# A nanobody against a phage head morphogenesis domain protein

The surface this nanobody covers combines helices and loops, with aromatic and aliphatic side chains interspersed among charged ones. It belongs to a phage head morphogenesis domain-containing protein from Notoacmeibacter ruber.

Target: MLLPAESVPVIGWLRRELRLLIERKAIARQFNAIADEQWRKIVAQIGSQFPGPLTDRDRPNLSALRDEAISFRQVYVEERRKTPDISPEQAERQIACFERDLLKRFGADINAELQVGSGIPSYTWRFGPTCPDEYHEVREGEEFDWEKGFKDGYPGEFPTCDCYGEPLPFDDLGDEPEPEAEMDAEAGTTLNDR

Starting nanobody: QVQLVESGGGLVQAGDSLRVSCAGSGFDDFIFALGWFRQAPGKEREFVASISAVGSTLYADSVRGRFTISRDNAESMMYLQMNSLKPEDTAVYYCAASWGFLAKYQSERFYQYWGQGTQVTVSS

Backbone model:
């Protein structure tokens, strides 16, 4: 039942495609695990403070973010394995490093999306112990809005940045955030369209 | 090092179409989303459109339906097709790149790399 050592080109192609499919499923499980862990951490950090308590019904569906990250990984792997000037062993080490950095980057993006999508508008910058950026270090404990961003960056903005945007509840005693709808509600009682 | 170079700007009349291009280099492992911004004289730079590495798009309300962003990953190119141009579209157009996966970021603060810009002038 053994195929000849010199298998036809289509068999080699099929082996590469099957490998990529298996790897896609494995990395998808890792992305999902990161998203689940980030959600549990956000839920715990908010507790009963506004906008919590959060439940799984409040969790945004971010499969599109995951799918884009997986697609980027697949492109990188295909190109790296074709690189003629490095050994296959070196290519696989580079792929492993890339995947590790991609998973870290995904964690940063999914953290931001989970917080915004569940009603948390702001964060406290937590400096990552392995982040190489001196300017990120001085931001430890500073407060930022997710939607406004920060001119000089955000936590996790580059692959080696392990800084974290810790959810910052708006309301510690019942205060509500200033939604755009409050201004629209005052204006929106007019009967212009009638 | 990531470099972005715009081209294809020029002088056109209202109602005309124009396509601006952005050529990228140094994109090896780090570029996920691309965007177009524009700055009219005396105004702040504003978001126009963005596109993710896999083709998801976002448009400013002022250009939706008239402009189309696209990318060619094989050639490391991004394009902005601008139809039904108005004098209000007169601006320097900048391409930008972000380390974000989704084309969700409308603020220039989320884009780490920028081109030098190409002038688009729309006369009546």
């Amino acid at each position: 039942m053994l195929l000849p050592a010199e298998s036809v080109p289509v068999i080699g192609w099929l082996r590469r495609e099957l490998r990529l499919l298996i790897e896609r499923k494995a990395i998808a499980r890792q992305f999902n695990a990161i998203a689940d862990e980030q959600w549990r951490k956000i839920v715990a950090q908010i507790g009963s403070q506004f906008p919590g308590p959060l439940t799984d019904r409040d969790r945004p569906n971010l499969s599109a973010l995951r799918d884009e990250a997986i697609s980027f990984r697949q492109v990188y792997v295909e190109e790296r394995r074709k690189t003629p000037d490095i050994s296959p062993e070196q290519a696989e080490r580079q792929i492993a490093c890339f995947e590790r950095d991609l998973l870290k980057r995904f964690g940063a993006d999914i953290n931001a999306e989970l917080q915004v999508g569940s009603g948390i508008p702001s964060y406290t910058w937590r400096f990552g112990p392995t982040c190489p950026d001196e300017y990120h270090e001085v931001r430890e404990g500073e407060e930022f809005d997710w939607e406004k961003g920060f001119k000089d960056g955000y936590p996790g903005e580059f692959p080696t940045c392990d800084c974290y945007g810790e959810p910052l509840p708006f309301d510690d005693l019942g205060d509500e955030p200033e939604p755009e709808a409050e201004m629209d509600a005052e204006a929106g009682t007019t009967l212009n369209d009638r | 090092q990531v470099q972005l170079v715009e081209s294809g700007g020029g002088l056109v009349q209202a109602g005309d179409s124009l396509r601006v291009s952005c050529a990228g280099s140094g994109f090896d492992d780090f570029i996920f989303a691309l965007g177009w911004f524009r700055q009219a004289p005396g105004k702040e730079r504003e978001f126009v459109a963005s596109i993710s590495a896999v083709g998801s798009t976002l448009y400013a309300d002022s250009v939706r339906g008239r402009f189309t962003i696209s990318r060619d990953n094989a050639e490391s190119m991004m394009y902005l097709q601008m139809n039904s141009l108005k004098p209000e579209d007169t601006a320097v157009y900048y391409c930008a790149a972000s380390w974000g996966f989704l084309a969700k970021y409308q603020s220039e603060r989320f884009y780490q790399y920028w081109g030098q810009g190409t002038q688009v002038t729309v006369s009546s």

All structures and binding effects here come from computation rather than experiment. Numbering is sequential along each chain, not by an antibody scheme. Replacements are always made in the current lead, initially the starting nanobody.

## Variant 1

Problem: What is the predicted effect of Ala53Leu on binding?

Solution: Negative. Binder Ala53, in CDR2, rests against target Phe72. Leucine may be too long for that space, although the variant has no reliable pose to confirm this. The current lead stays.

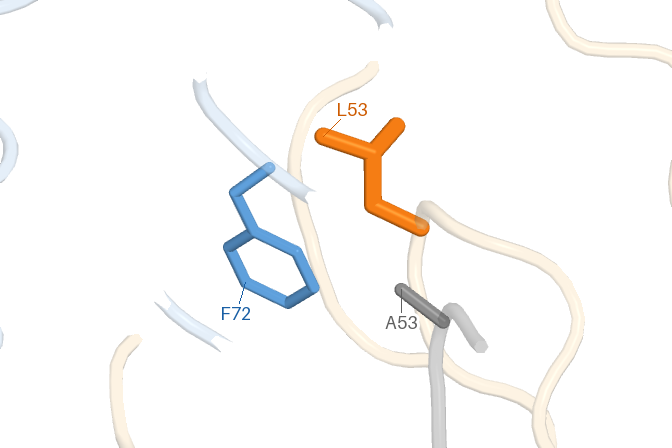
Ala53Leu beside target Phe72, with the old side chain gray, the new one orange and the target blue. Here and below, any dashes link polar atoms that lie close in one sampled model; some don't hold up in repeat predictions, and the text doesn't count them.

## Variant 2

Problem: Is Phe101Asp/Leu102Glu/Lys104Tyr tolerated without loss of predicted affinity?

Solution: No, predicted affinity falls, and the variant is dropped. In CDR3, Phe101 contacts target Ala69, Leu102, Arg105 and Phe106; binder Leu102 meets target Leu65 and Glu68; and Lys104 meets target Glu113. No convincing pose emerges. Trading hydrophobic groups for acids near target carboxylates is a plausible cause, but no replacement is tested alone.

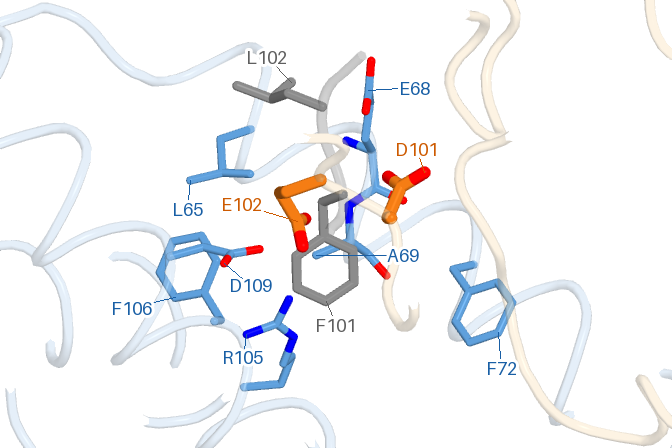
Phe101Asp/Leu102Glu overlaid on the earlier pose, near target Leu65, Glu68, Arg105, Phe106 and Asp109.

## Variant 3

Problem: For modelled binding, is Val54Lys an upgrade or a downgrade?

Solution: A downgrade, so valine stays. Val54 in CDR2 lies against target Glu68. Lysine could in principle pair with that acid, but no dependable pose results, and the contacts leave the loss unexplained.

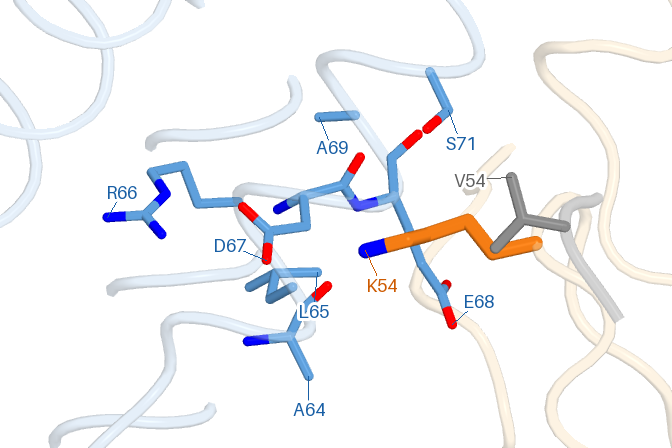
Val54Lys overlaid on the earlier pose, near target Leu65, Asp67, Glu68 and Ser71.

## Variant 4

Problem: If Val54Phe were made, would it lose grip on the target?

Solution: Yes, its grip is predicted to loosen. Valine, which contacts target Glu68, is again retained. Neither phenylalanine nor lysine yields a trustworthy pose, suggesting limited room here.

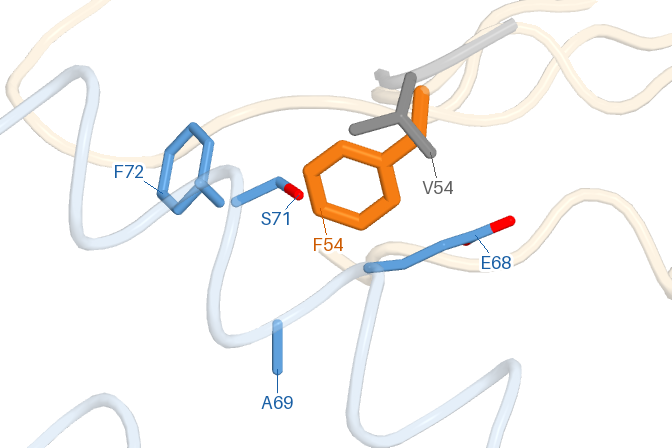
Val54Phe overlaid on the earlier pose, near target Glu68, Ala69, Ser71 and Phe72.

## Variant 5

Problem: What's the verdict on Arg109Glu?

Solution: Unfavourable, with weaker predicted binding. Arg109 in CDR3 leans on target Phe150. Glutamate is shorter and oppositely charged, and probably suits an aromatic ring less well, though its placement is uncertain. Arginine stays.

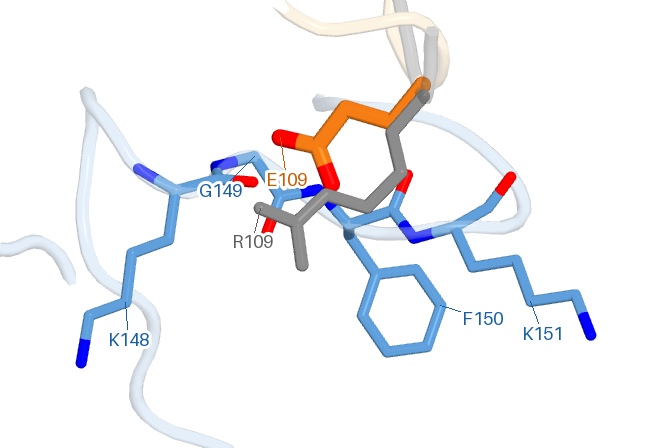
Arg109Glu overlaid on the earlier pose, near target Lys148, Phe150 and Lys151.

## Variant 6

Problem: How does Ile31Ser affect computed binding?

Solution: Negatively, so isoleucine stays. Ile31 in CDR1 only grazes target Phe72, yet the serine variant cannot be placed reliably. So faint a contact does not explain the loss.

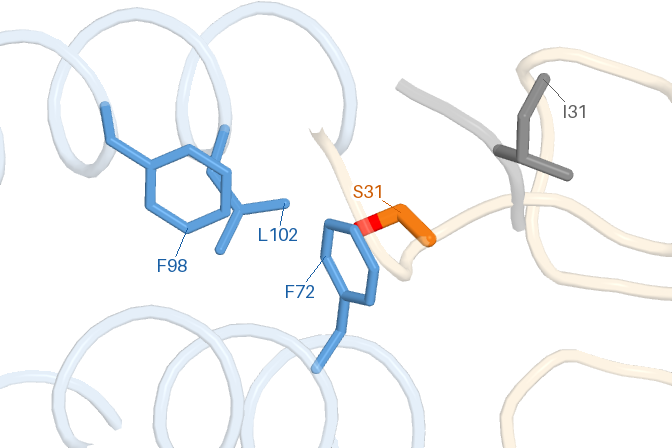
Ile31Ser overlaid on the earlier pose, near target Phe72, Phe98 and Leu102.

## Variant 7

Problem: Is Arg109Gly tolerated without loss of predicted affinity?

Solution: No, predicted affinity drops. Glycine removes the side chain that meets target Phe150, and the pose becomes uncertain. Since both removal and charge reversal hurt, arginine itself probably contributes, and it is kept.

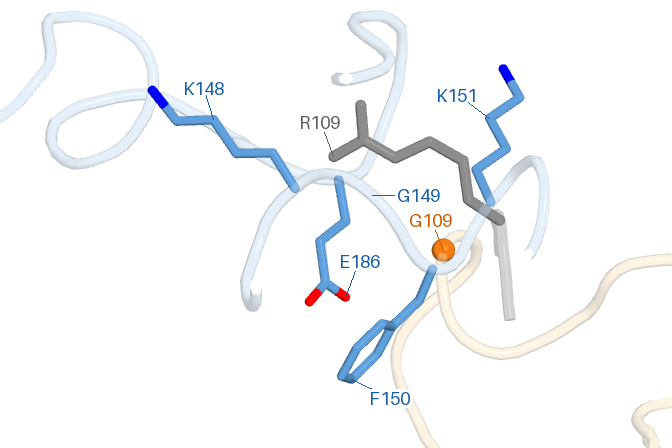
Arg109Gly with target Lys148, Phe150, Lys151 and Glu186.

## Variant 8

Problem: For predicted binding, is Phe30Val/Gly100Leu/Ser107Ala an upgrade or a downgrade?

Solution: A downgrade, leaving the current lead unchanged. Phe30 in CDR1 contacts target Pro159. In CDR3, Gly100 brushes target Arg105, Asp109 and Tyr154, while Ser107 has no consistent partner. Lost aromatic packing or crowding by leucine could be responsible, but there is no reliable pose and neither cause is isolated.

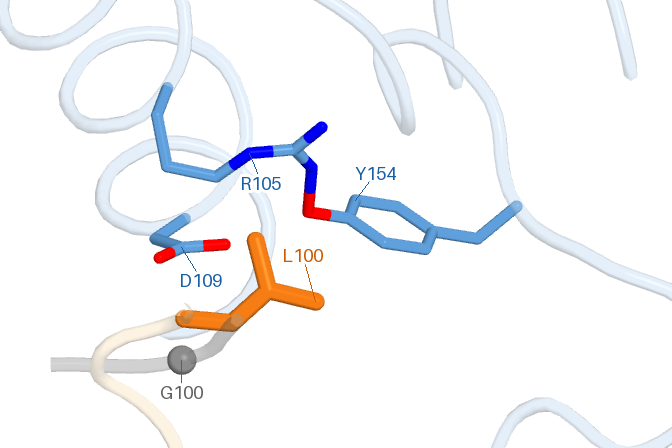
Gly100Leu with target Arg105, Asp109 and Tyr154.

## Variant 9

Problem: Would a Trp99Tyr variant lose grip on the target?

Solution: No, its predicted grip tightens greatly, and it becomes the current lead. Trp99 in CDR3 contacts target Arg105 and Pro159, with a backbone hydrogen bond to Arg105. Tyrosine instead settles against target Phe158 and Pro159.

The pose shifts: binder Phe30 gains target Phe98 and Asp101, and binder Leu102 gains target Glu113, while binder Ser52 loses its hydrogen bond to target Glu68. The smaller ring may let the whole nanobody seat better.

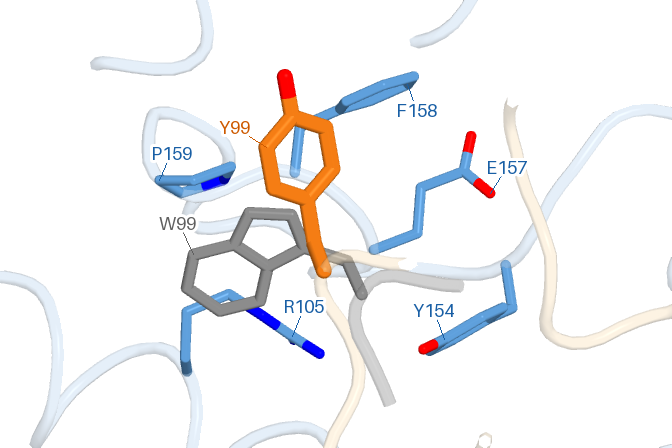
Trp99Tyr with target Arg105, Phe158 and Pro159.

## Variant 10

Problem: What's the verdict on Tyr105His?

Solution: Favourable: predicted binding improves, and histidine joins the current lead. Tyr105 in CDR3 touches target Glu113, whereas histidine has no steady partner at this stage. Binder Tyr99 gains a backbone hydrogen bond to target Arg105, so the benefit may be indirect.

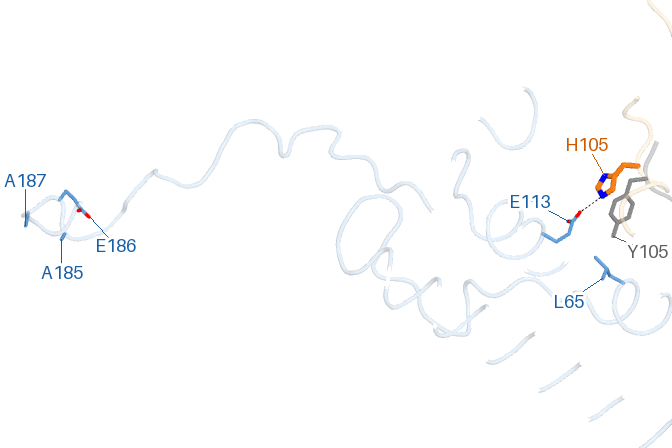
Tyr105His with target Leu65, Glu113 and Ala185.

## Variant 11

Problem: What is the predicted effect of Ala53Val/Gly100Thr/Gln112Arg on binding?

Solution: Positive, and all three enter the current lead. Val53 keeps alanine's contact with target Phe72. Where glycine made only glancing contact, Thr100 hydrogen-bonds to target Asp109 and Tyr154.

In CDR3, Gln112 hydrogen-bonds to target Glu157 and touches Phe158. Arginine retains the Phe158 contact, forms a salt bridge with Glu157 and hydrogen-bonds to the target backbone at Phe150 and Lys151. The pose shifts, bringing binder Val54 against target Val75. The added polar bonds plausibly help, but credit belongs to the set.

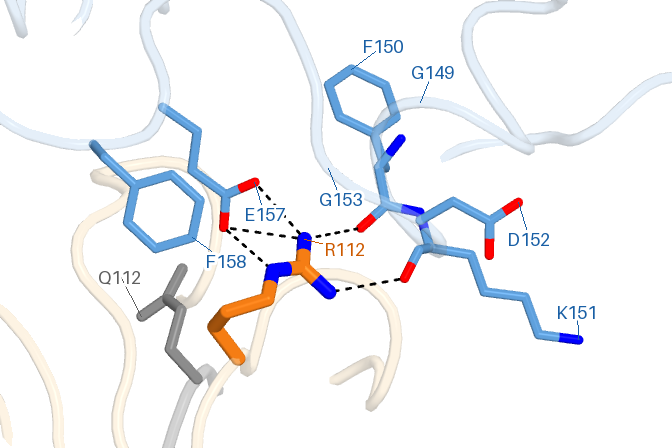
Gln112Arg with target Phe150, Lys151, Glu157 and Phe158.

## Variant 12

Problem: Is Leu102Val/Phe110Asp/Arg112Asn tolerated without loss of modelled affinity?

Solution: No, the modelled loss is large, and the variant is discarded. Binder Leu102 now contacts target Asp109, Glu113, Phe150 and Met183; valine merely skims other residues in a shifted pose. Also in CDR3, Asp110 loses phenylalanine's contact with target Phe150, and Asn112 holds none of arginine's partners. CDR1 loses packing too. The damage is probably shared among the replacements.

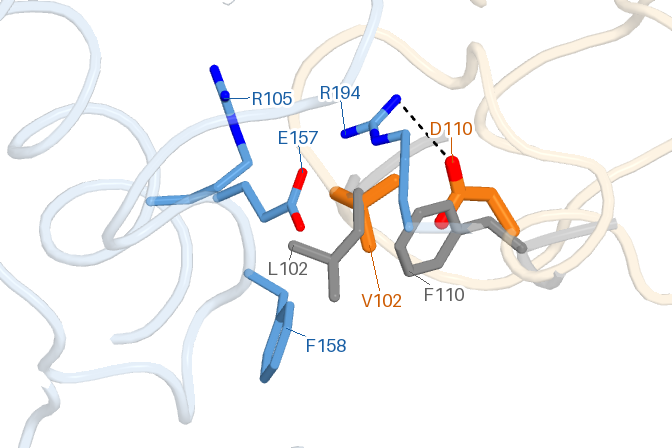
Leu102Val/Phe110Asp, with the old binder overlaid on the new pose, near target Arg105, Glu157 and Phe158.

## Variant 13

Problem: For computed binding, is Tyr99Val/Phe110Leu/Arg112Tyr an upgrade or a downgrade?

Solution: A steep downgrade, so the current lead stands. Val99 preserves tyrosine's contacts, but Leu110 meets target Tyr154 instead of Phe150. Tyr112 lies against target Phe158 and Pro159 without arginine's salt bridge or hydrogen bonds. As the pose moves, binder Asp29 loses packing against target Tyr76 and Phe98. The missing polar network is a likely contributor, though not isolated.

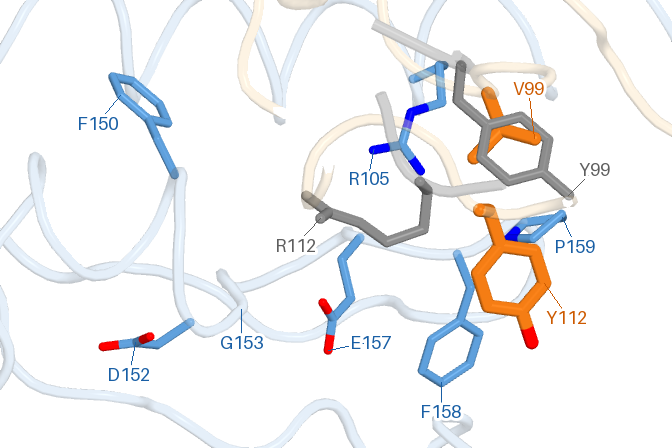
Tyr99Val/Arg112Tyr with target Arg105, Phe150, Glu157, Phe158 and Pro159.

## Variant 14

Problem: If Ser56Gly/Leu102Ile/Arg112Thr were made, would it lose grip?

Solution: Yes, its grip is expected to loosen, and it is set aside. Gly56 in CDR2 gives up a marginal contact with target Glu68. Ile102 keeps target Asp109 and Glu113 but loses Phe150 and Met183. Thr112 hydrogen-bonds to target Glu157 and touches Phe158, yet lacks arginine's charge and reach. In the shifted pose, binder Arg109 and Phe110 also leave target Phe150, suggesting that uncovering this ring is costly.

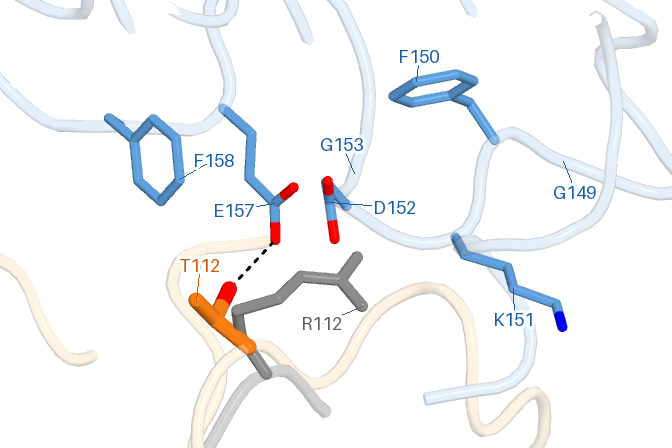
Arg112Thr with target Phe150, Lys151, Glu157 and Phe158.

## Variant 15

Problem: What's the verdict on Tyr99Arg?

Solution: Unfavourable, with much weaker predicted binding, so tyrosine stays. Arg99 keeps the backbone hydrogen bond to target Arg105 and adds one to the backbone of target Glu157. However, it loses target Pro159 and puts a positive charge beside Arg105. Repulsion may drive the accompanying shift, which breaks binder Thr100's hydrogen bond to target Tyr154 and separates binder Phe101 from target Ala69.

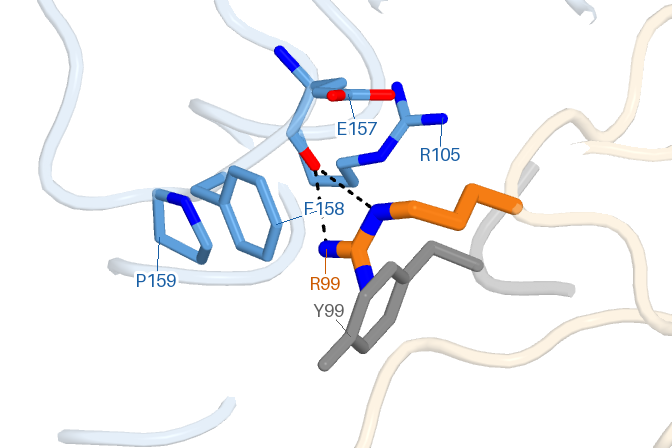
Tyr99Arg with target Arg105, Glu157, Phe158 and Pro159.

## What this target wants

The best design is variant 11, carrying Ala53Val/Trp99Tyr/Gly100Thr/Tyr105His/Gln112Arg. Its interface is confidently modelled, and its predicted binding is far better than the starting nanobody's.

Final sequence: QVQLVESGGGLVQAGDSLRVSCAGSGFDDFIFALGWFRQAPGKEREFVASISVVGSTLYADSVRGRFTISRDNAESMMYLQMNSLKPEDTAVYYCAASYTFLAKHQSERFYRYWGQGTQVTVSS

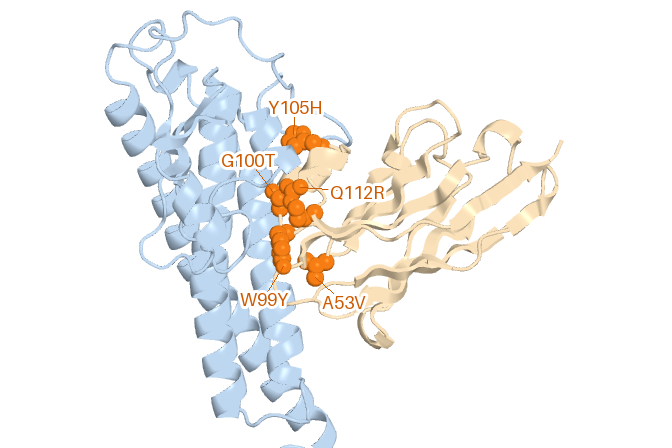
The final complex, with the target pale blue, the binder pale orange and side chains that differ from the start as orange spheres.

The predictions favour a CDR3 that combines aromatic packing with polar bonds. Tyr99, the largest isolated gain, lies against target Phe158 and Pro159, while Phe101 covers the helical patch around target Ala69, Phe72 and Leu102. Binder Leu102, Arg109 and Phe110 gather around target Phe150. Thr100 supplies a small polar partner for target Asp109 and Tyr154, and Arg112 a long cation for target Glu157, although both are tested only in combinations.

Outside CDR3, the favoured model puts compact valines at 53 and 54 against target Phe72 and Val75, aromatic Phe30 against target Phe98 and Pro159, and acidic Asp29 opposite target Arg80.

The predictions argue against leucine at binder position 53, large side chains at 54, serine at 31, positive charge at 99, acids at 101 and 102 together, and giving up arginine at 109 or 112.